Scientist: The target is a DUF1488 domain-containing protein from Burkholderiaceae, or possibly one domain of it: MQIMFPNEAPEYSGPDLTLAFPAMIDGERVECTITAAALEDHFGAASPRAEDMLNAFDHHRDRIEACARRLLSETRAQCLVLRSGYVRFVQAHGNAS

The starting design is a 73-residue minibinder: QPLSRREAYLALRRAARRGDAPAVLETLRQLRRRNPHSPFLRDAYEAVERGPSPEVFRSLIDALESFPAAFLQ

Here is the predicted structure of the unmutated complex.
């Protein structure tokens, strides 16, 4: 399974309080999302406001994509929601080396 | 009879919710036999084995919330 992340601007969703960003899995486009809670808890978002979430994502995109890669590889999901609990688990218990 | 992958993840979550460390470790061993190269399952097993605590079980439960709903019905 080959996973890459196009460098496209994420899309904010106010109703869902998420940012959406693309991944390519074996040449197929899938939607990844990250929650406001994950961005606030782990990536420095000051609030769930769009500008704060987008700023946090922009500053920590590589770390967010690394977590997404781990979860996509684990679940083989066609879409993904990164929540705070998974990010916390990877940081606390993951052997990233 | 062996559990399906989905049934094993549901059993894992239930065992962690009740604080049953032997059941958590046994379920993780079963999952690891099916997926021996999973970093998540290795990290989960080592964390529980090192110190089965309410904090570790809560961490595992919270992490499983990012797994697709089809895994955790």
């Amino acid at each position: 399974m080959q996973i890459m992340f196009p460098n496209e601007a994420p899309e904010y969703s106010g109703p869902d309080l998420t940012l959406a960003f693309p991944a390519m899995i074996d040449g197929e486009r899938v939607e990844c999302t990250i929650t406001a809670a994950a961005l606030e808890d782990h990536f420095g978002a000051a609030s769930p406001r769009a500008e704060d979430m987008l700023n946090a994502f922009d500053h920590h995109r590589d770390r967010i994509e690394a977590c997404a890669r781990r979860l996509l590889s684990e679940t083989r999901a066609q879409c993904l929601v990164l929540r705070s609990g998974y990010v916390r688990f990877v940081q606390a218990h993951g052997n990233a080396s | 009879q062996p559990l399906s992958r989905r049934e094993a993840y549901l059993a894992l979550r239930r065992a962690a919710r009740r604080g049953d460390a032997p059941a958590v470790l046994e379920t993780l061993r079963q999952l690891r036999r099916r997926n021996p190269h999973s970093p998540f399952l290795r990290d989960a097993y080592e964390a529980v084995e090192r110190g089965p605590s309410p904090e570790v079980f809560r961490s595992l439960i919270d992490a499983l919330e990012s797994f697709p709903a089809a895994f955790l019905q």

How does it sit?

Colleague: The structures and binding effects here all come from modelling and scoring interfaces, not from measurement. The binder lies across two target helices, one bearing Leu71, Glu74 and Thr75, the other Tyr86, Phe89 and His93. Its third and fourth helices and the loop after them supply most of the nonpolar contact. The binder's Arg5, Tyr9 and Ser38 hydrogen-bond to the target's Glu74, its Ser59 to His93, and its Glu65 and Ser66 to Arg83. This design is the first baseline.

Scientist: What does G19E do? The binder's Gly19 is in a loop, with no lasting target contact.

Colleague: Predicted binding is essentially unchanged. Glu19 doesn't engage the target either. A backbone hydrogen bond appears between the binder's Phe40 and the target's Glu74, with no evident benefit.

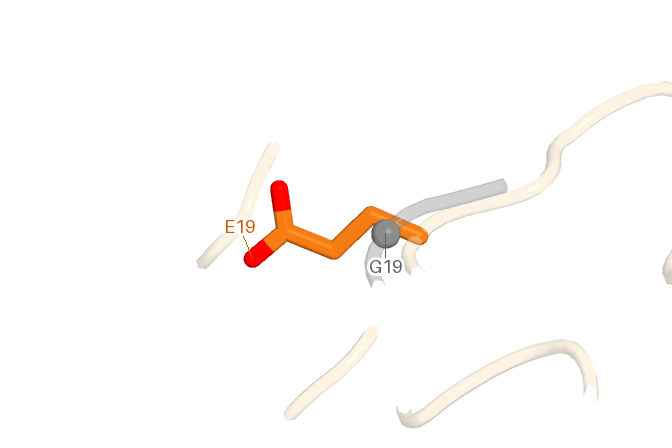
G19E, with no target residue near enough to draw; close-ups show the old side chain in gray, the new one in orange and target residues in blue. Here and below, any dashes link polar atoms that lie close in one sampled model; the description keeps to bonds found in a majority of the models.

Scientist: And R5K? Arg5, in the binder's first helix, hydrogen-bonds to the backbone of the target's Glu74.

Colleague: The mutant ranks level with the baseline. The shorter lysine keeps the positive charge but only grazes Glu74, and the Phe40 backbone bond shows up again. The arginine's hydrogen bond seems dispensable.

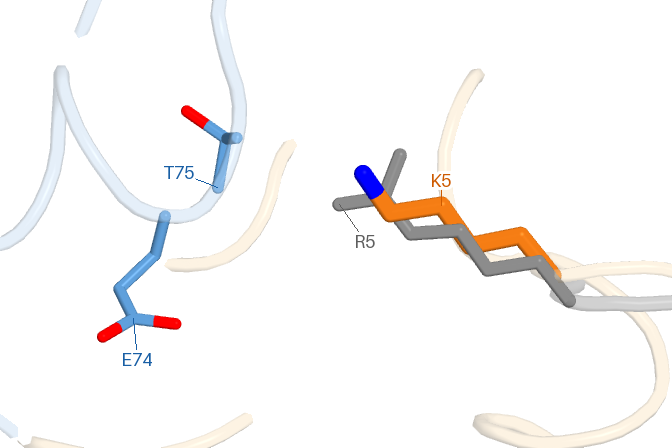
R5K beside the target's Glu74 and Thr75.

Scientist: Phe40, in the binder's third helix, rests against the target's Glu74, Tyr86 and Phe89. What happens with F40L?

Colleague: It scores far below the baseline, and the model can't place the binder reliably. Leucine is hydrophobic too, but probably can't match a broad, flat ring against the target's aromatic side chains.

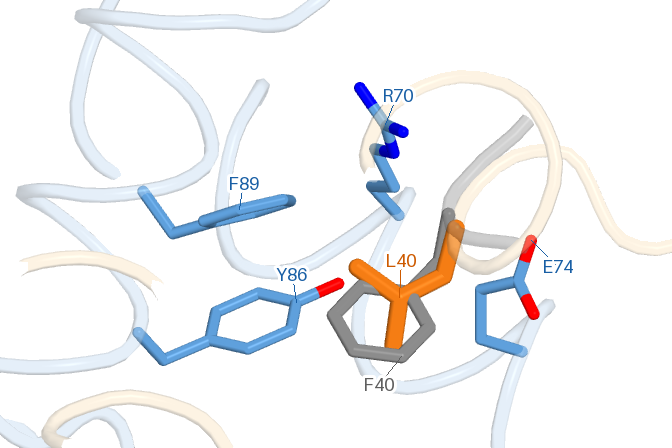
F40L with the target's Arg70, Glu74, Tyr86 and Phe89.

Scientist: What about F67S? Phe67, in the loop after the binder's fourth helix, touches the target's Leu71, Glu74, Thr75 and Tyr86.

Colleague: That is predicted to impair binding severely, and no dependable arrangement emerges. Phe67 spans both target helices, and a small polar serine would presumably leave that largely nonpolar space empty.

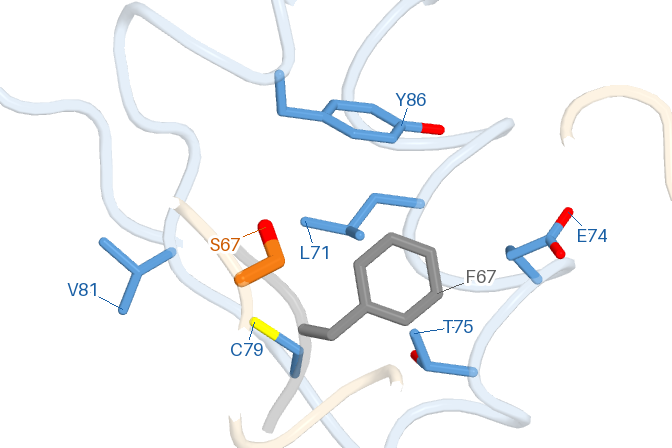
F67S with the target's Leu71, Glu74, Thr75, Cys79, Val81 and Tyr86.

Scientist: How does F40V fare, putting valine where the ring meets the target's Glu74, Tyr86 and Phe89?

Colleague: It ranks far worse, with the binder's placement uncertain. Valine reaches even less far than leucine, so it likely leaves the same gap. Its branching near the backbone also suits helices poorly.

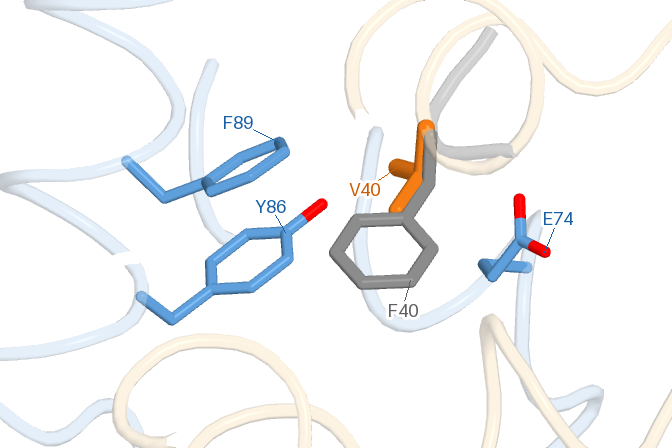
F40V laid onto the baseline's pose, with the target's Glu74, Tyr86 and Phe89.

Scientist: Tyr9, in the binder's first helix, hydrogen-bonds to the target's Glu74. What does Y9I give?

Colleague: Weaker predicted binding. Isoleucine has no hydroxyl to offer the glutamate and makes no lasting target contact, which may explain the drop. Elsewhere the binder's Phe40 backbone bonds to Glu74, and its Asp43 to the backbone of the target's Asn95, but these don't compensate.

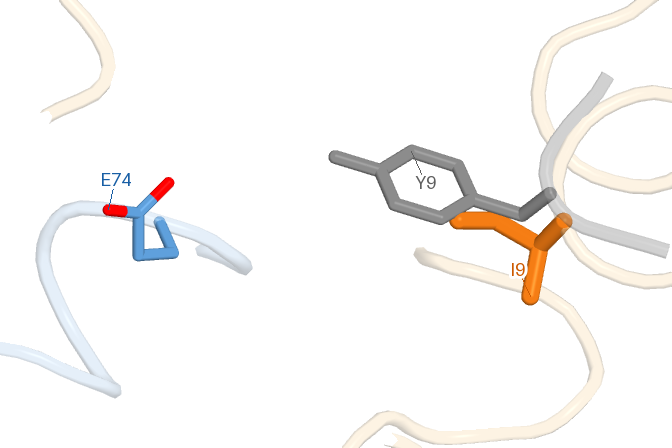
Y9I near the target's Glu74.

Scientist: And F40E, a charge in place of the ring that lies on the target's Glu74, Tyr86 and Phe89?

Colleague: By the model, it is much less likely to bind, and its position on the target is unresolved. Besides losing the ring, it would put a carboxylate on an aromatic surface beside the acidic Glu74, probably adding repulsion and a cost for shedding water.

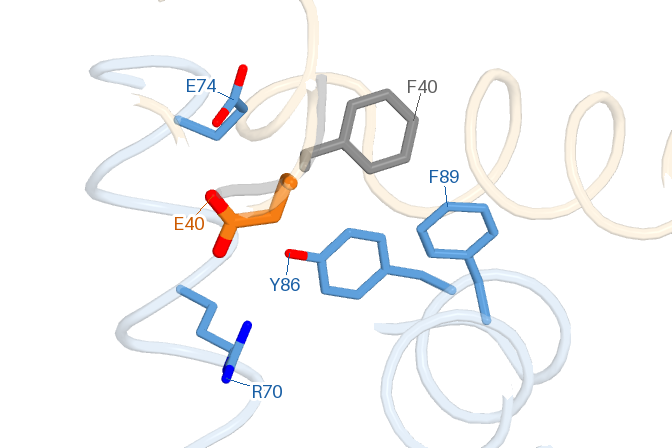
F40E laid onto the baseline's pose, with the target's Arg70, Glu74, Tyr86 and Phe89.

Scientist: F67Y adds a hydroxyl to the binder ring that contacts the target's Leu71, Glu74, Thr75 and Tyr86. How does it score?

Colleague: Far below the baseline, without a trustworthy binding arrangement. The site may be too snug for the hydroxyl, or bury it without a partner. Taken with serine, this suggests a need for a side chain that is both large and nonpolar.

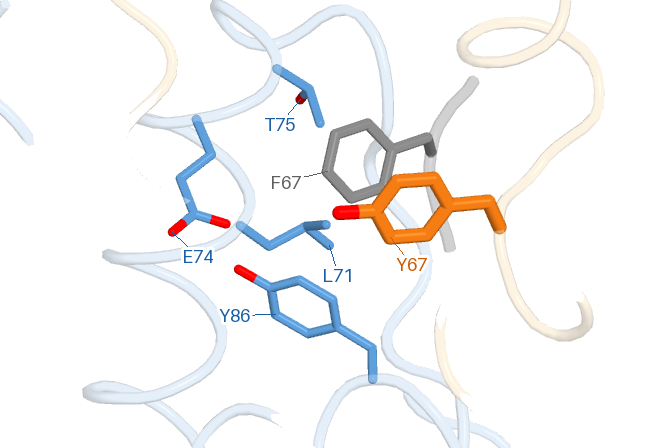
F67Y with the target's Leu71, Glu74, Thr75 and Tyr86.

Scientist: Ala63, in the binder's fourth helix, sits against the target's Tyr86 and Phe89. What comes of A63I?

Colleague: Predicted binding is much weaker, and the model doesn't settle on a placement. The helix probably approaches so closely here that a methyl group fills the space and isoleucine pushes the surfaces apart.

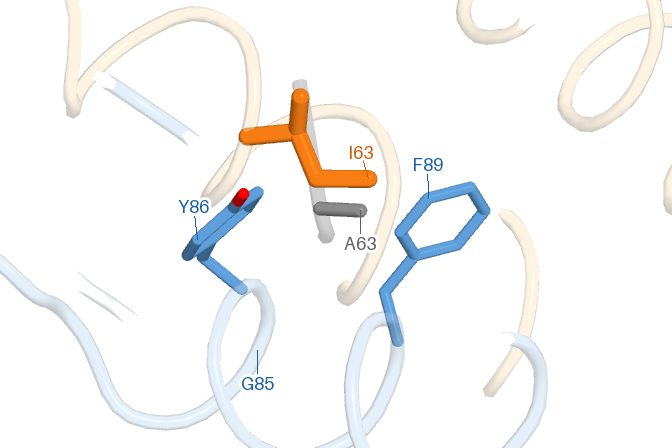
A63I with the target's Gly85, Tyr86 and Phe89.

Scientist: What about A63F, an aromatic ring where that alanine meets the target's Tyr86 and Phe89?

Colleague: This mutant also ranks far worse, with no reliable docked structure. Aromatic rings can pair well, but only given room. Crowding would account for both substitutions here.

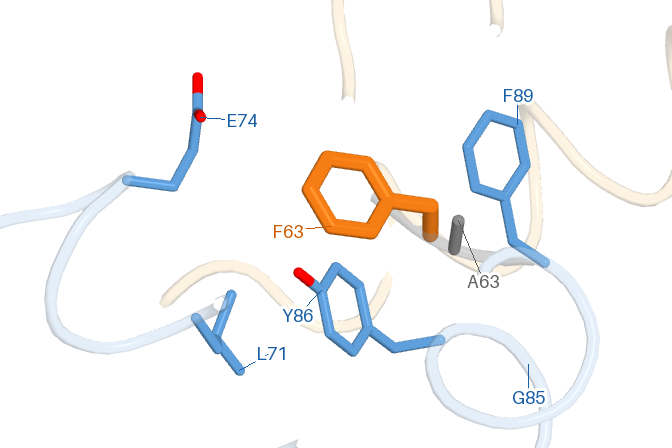
A63F laid onto the baseline's pose, with the target's Leu71, Glu74, Gly85, Tyr86 and Phe89.

Scientist: And F40A, trimming the side chain that touches the target's Glu74, Tyr86 and Phe89 to a methyl?

Colleague: It is predicted to impair binding greatly, again leaving the placement in doubt. Alanine suits helices and is unlikely to clash, so the missing ring is the simplest explanation, and one that also fits leucine, valine and glutamate.

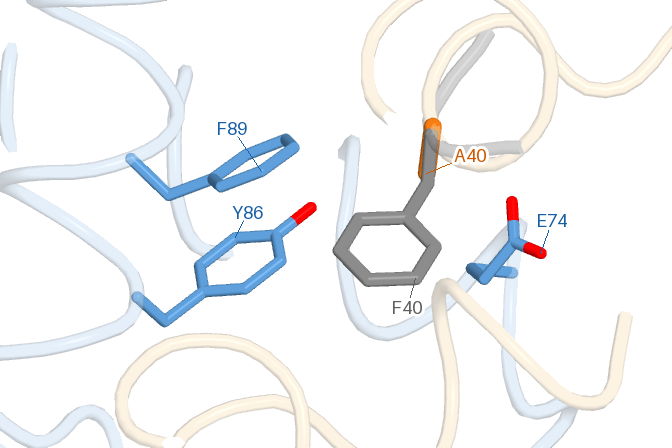
F40A laid onto the baseline's pose, with the target's Glu74, Tyr86 and Phe89.

Scientist: Pro39, at the start of the binder's third helix, only brushes the target's Arg70 and Glu74. What does P39E do?

Colleague: It scores above the baseline and is carried forward, the first substitution to be kept. Glu39 forms a salt bridge with Arg70 and a hydrogen bond to the target's Ser97, while the binder's Asp43 bonds to the backbone of Asn95. The charge pairing may help, but so may removing proline, which restricts the backbone and has no amide hydrogen to donate.

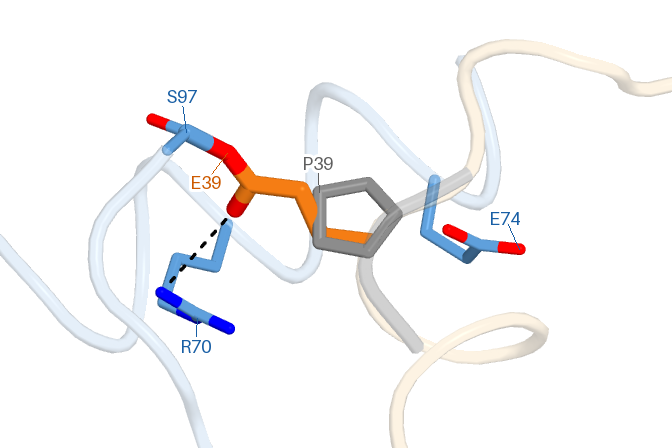
P39E with the target's Arg70, Glu74 and Ser97.

Scientist: On that baseline, what about F71Y? The binder's Phe71, in the loop near its C-terminus, lies against the target's Thr75.

Colleague: This is predicted to improve binding, so P39E/F71Y becomes the baseline. Tyr71 keeps the Thr75 contact and adds a hydrogen bond to the backbone of the target's Glu74. Here the hydroxyl apparently finds a partner without disturbing the ring, which may be why the same swap fares so differently at binder positions 67 and 71.

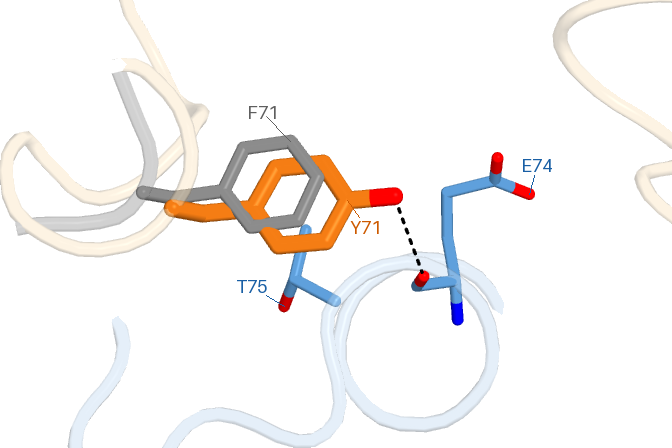
F71Y with the target's Glu74 and Thr75.

Scientist: What does G19E do on this baseline, where the binder's Gly19 still has no lasting target contact?

Colleague: This time it ranks worse. Glu19 stays clear of the target, so the contacts don't explain it. Glycine may suit that loop's shape, though the substitution made no real difference in the starting design.

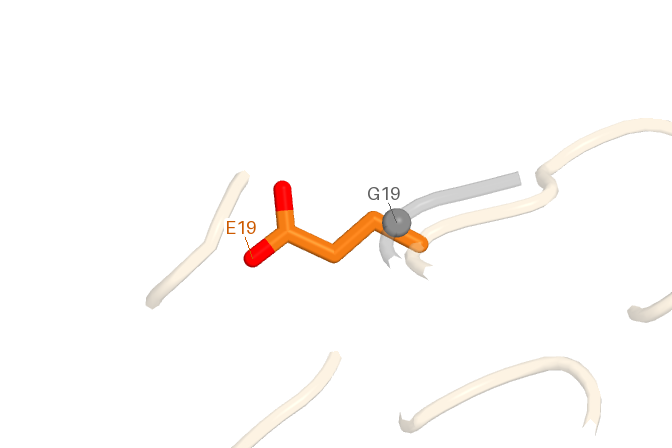
G19E, with no target residue close enough to show.

Scientist: And Q1M? Gln1, the binder's N-terminal residue, makes no persistent contact with the target.

Colleague: The model rates it far less likely to bind. Met1 makes no persistent contact either, so the interface offers no explanation for so large a drop.

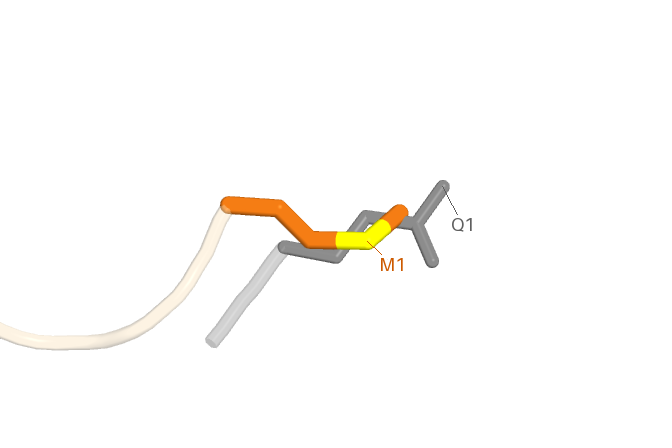
Q1M, with no target residue within drawing range.

Scientist: The binder's Glu39 has its salt bridge with the target's Arg70. What happens with E39V?

Colleague: It scores about the same, and the baseline keeps glutamate. Val39 loses the salt bridge, but its backbone hydrogen-bonds to the target's Glu74. So the charge isn't essential. The earlier gain may owe more to removing proline, or the two residues may offer different contacts of similar worth.

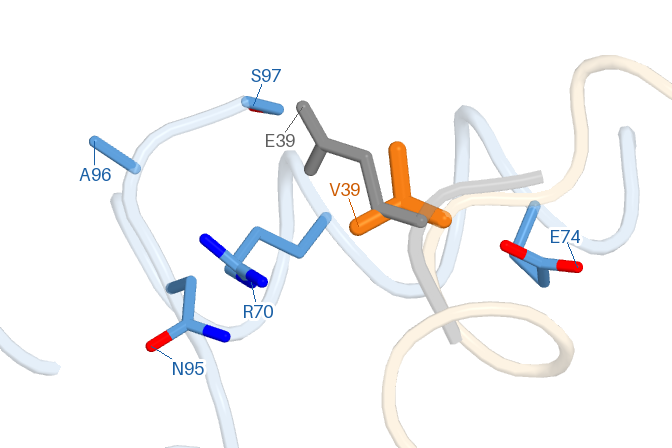
E39V with the target's Arg70, Glu74, Asn95, Ala96 and Ser97.

Scientist: Which design comes out best overall?

Colleague: P39E/F71Y, which ranks far better than the starting design and has a confidently predicted interface. Its sequence is: QPLSRREAYLALRRAARRGDAPAVLETLRQLRRRNPHSEFLRDAYEAVERGPSPEVFRSLIDALESFPAAYLQ

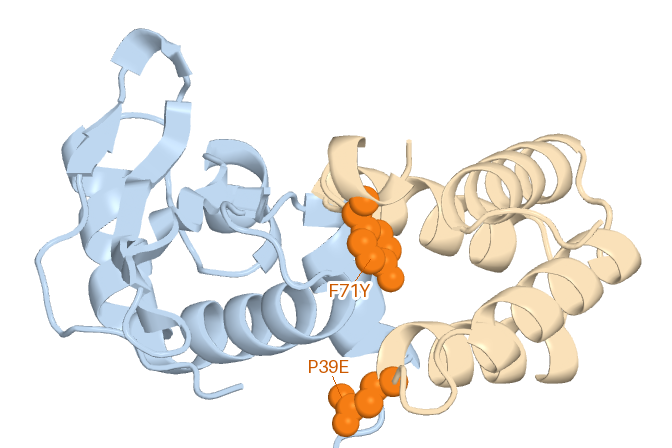
The final complex, with the target in pale blue, the binder in pale orange and the side chains changed by P39E/F71Y as orange spheres.

Scientist: So what does this target want from a binder?

Colleague: The predictions favor a closely fitted nonpolar core. That means phenylalanine at binder position 40, against the target's Glu74 and Phe89, and at position 67, against Leu71, Glu74, Thr75 and Tyr86. Position 63 favors a small alanine facing Tyr86 and Phe89. The binder's Ala44 and Ala47 also meet Phe89 and His93, respectively, though no substitution tests them.

Around that core, the predictions favor hydrogen bonding near the target's Glu74. Tyrosine at binder position 71 reaches its backbone, and position 39 accepts either glutamate, paired with Arg70, or valine. Tyrosine is preferred to isoleucine at position 9, although its hydrogen bond isn't among the final design's contacts. Untested polar contacts complete the interface: the binder's Ser38 with Glu74, Arg42 with Asn95, Asp43 with Arg70 and Asn95, and Glu65 and Ser66 with Arg83.

On the binder, the predictions argue against smaller or acidic side chains at 40, serine or tyrosine at 67, bulk at 63 and proline at 39. They also favor leaving Gln1 and Gly19 alone, for reasons the contacts don't reveal.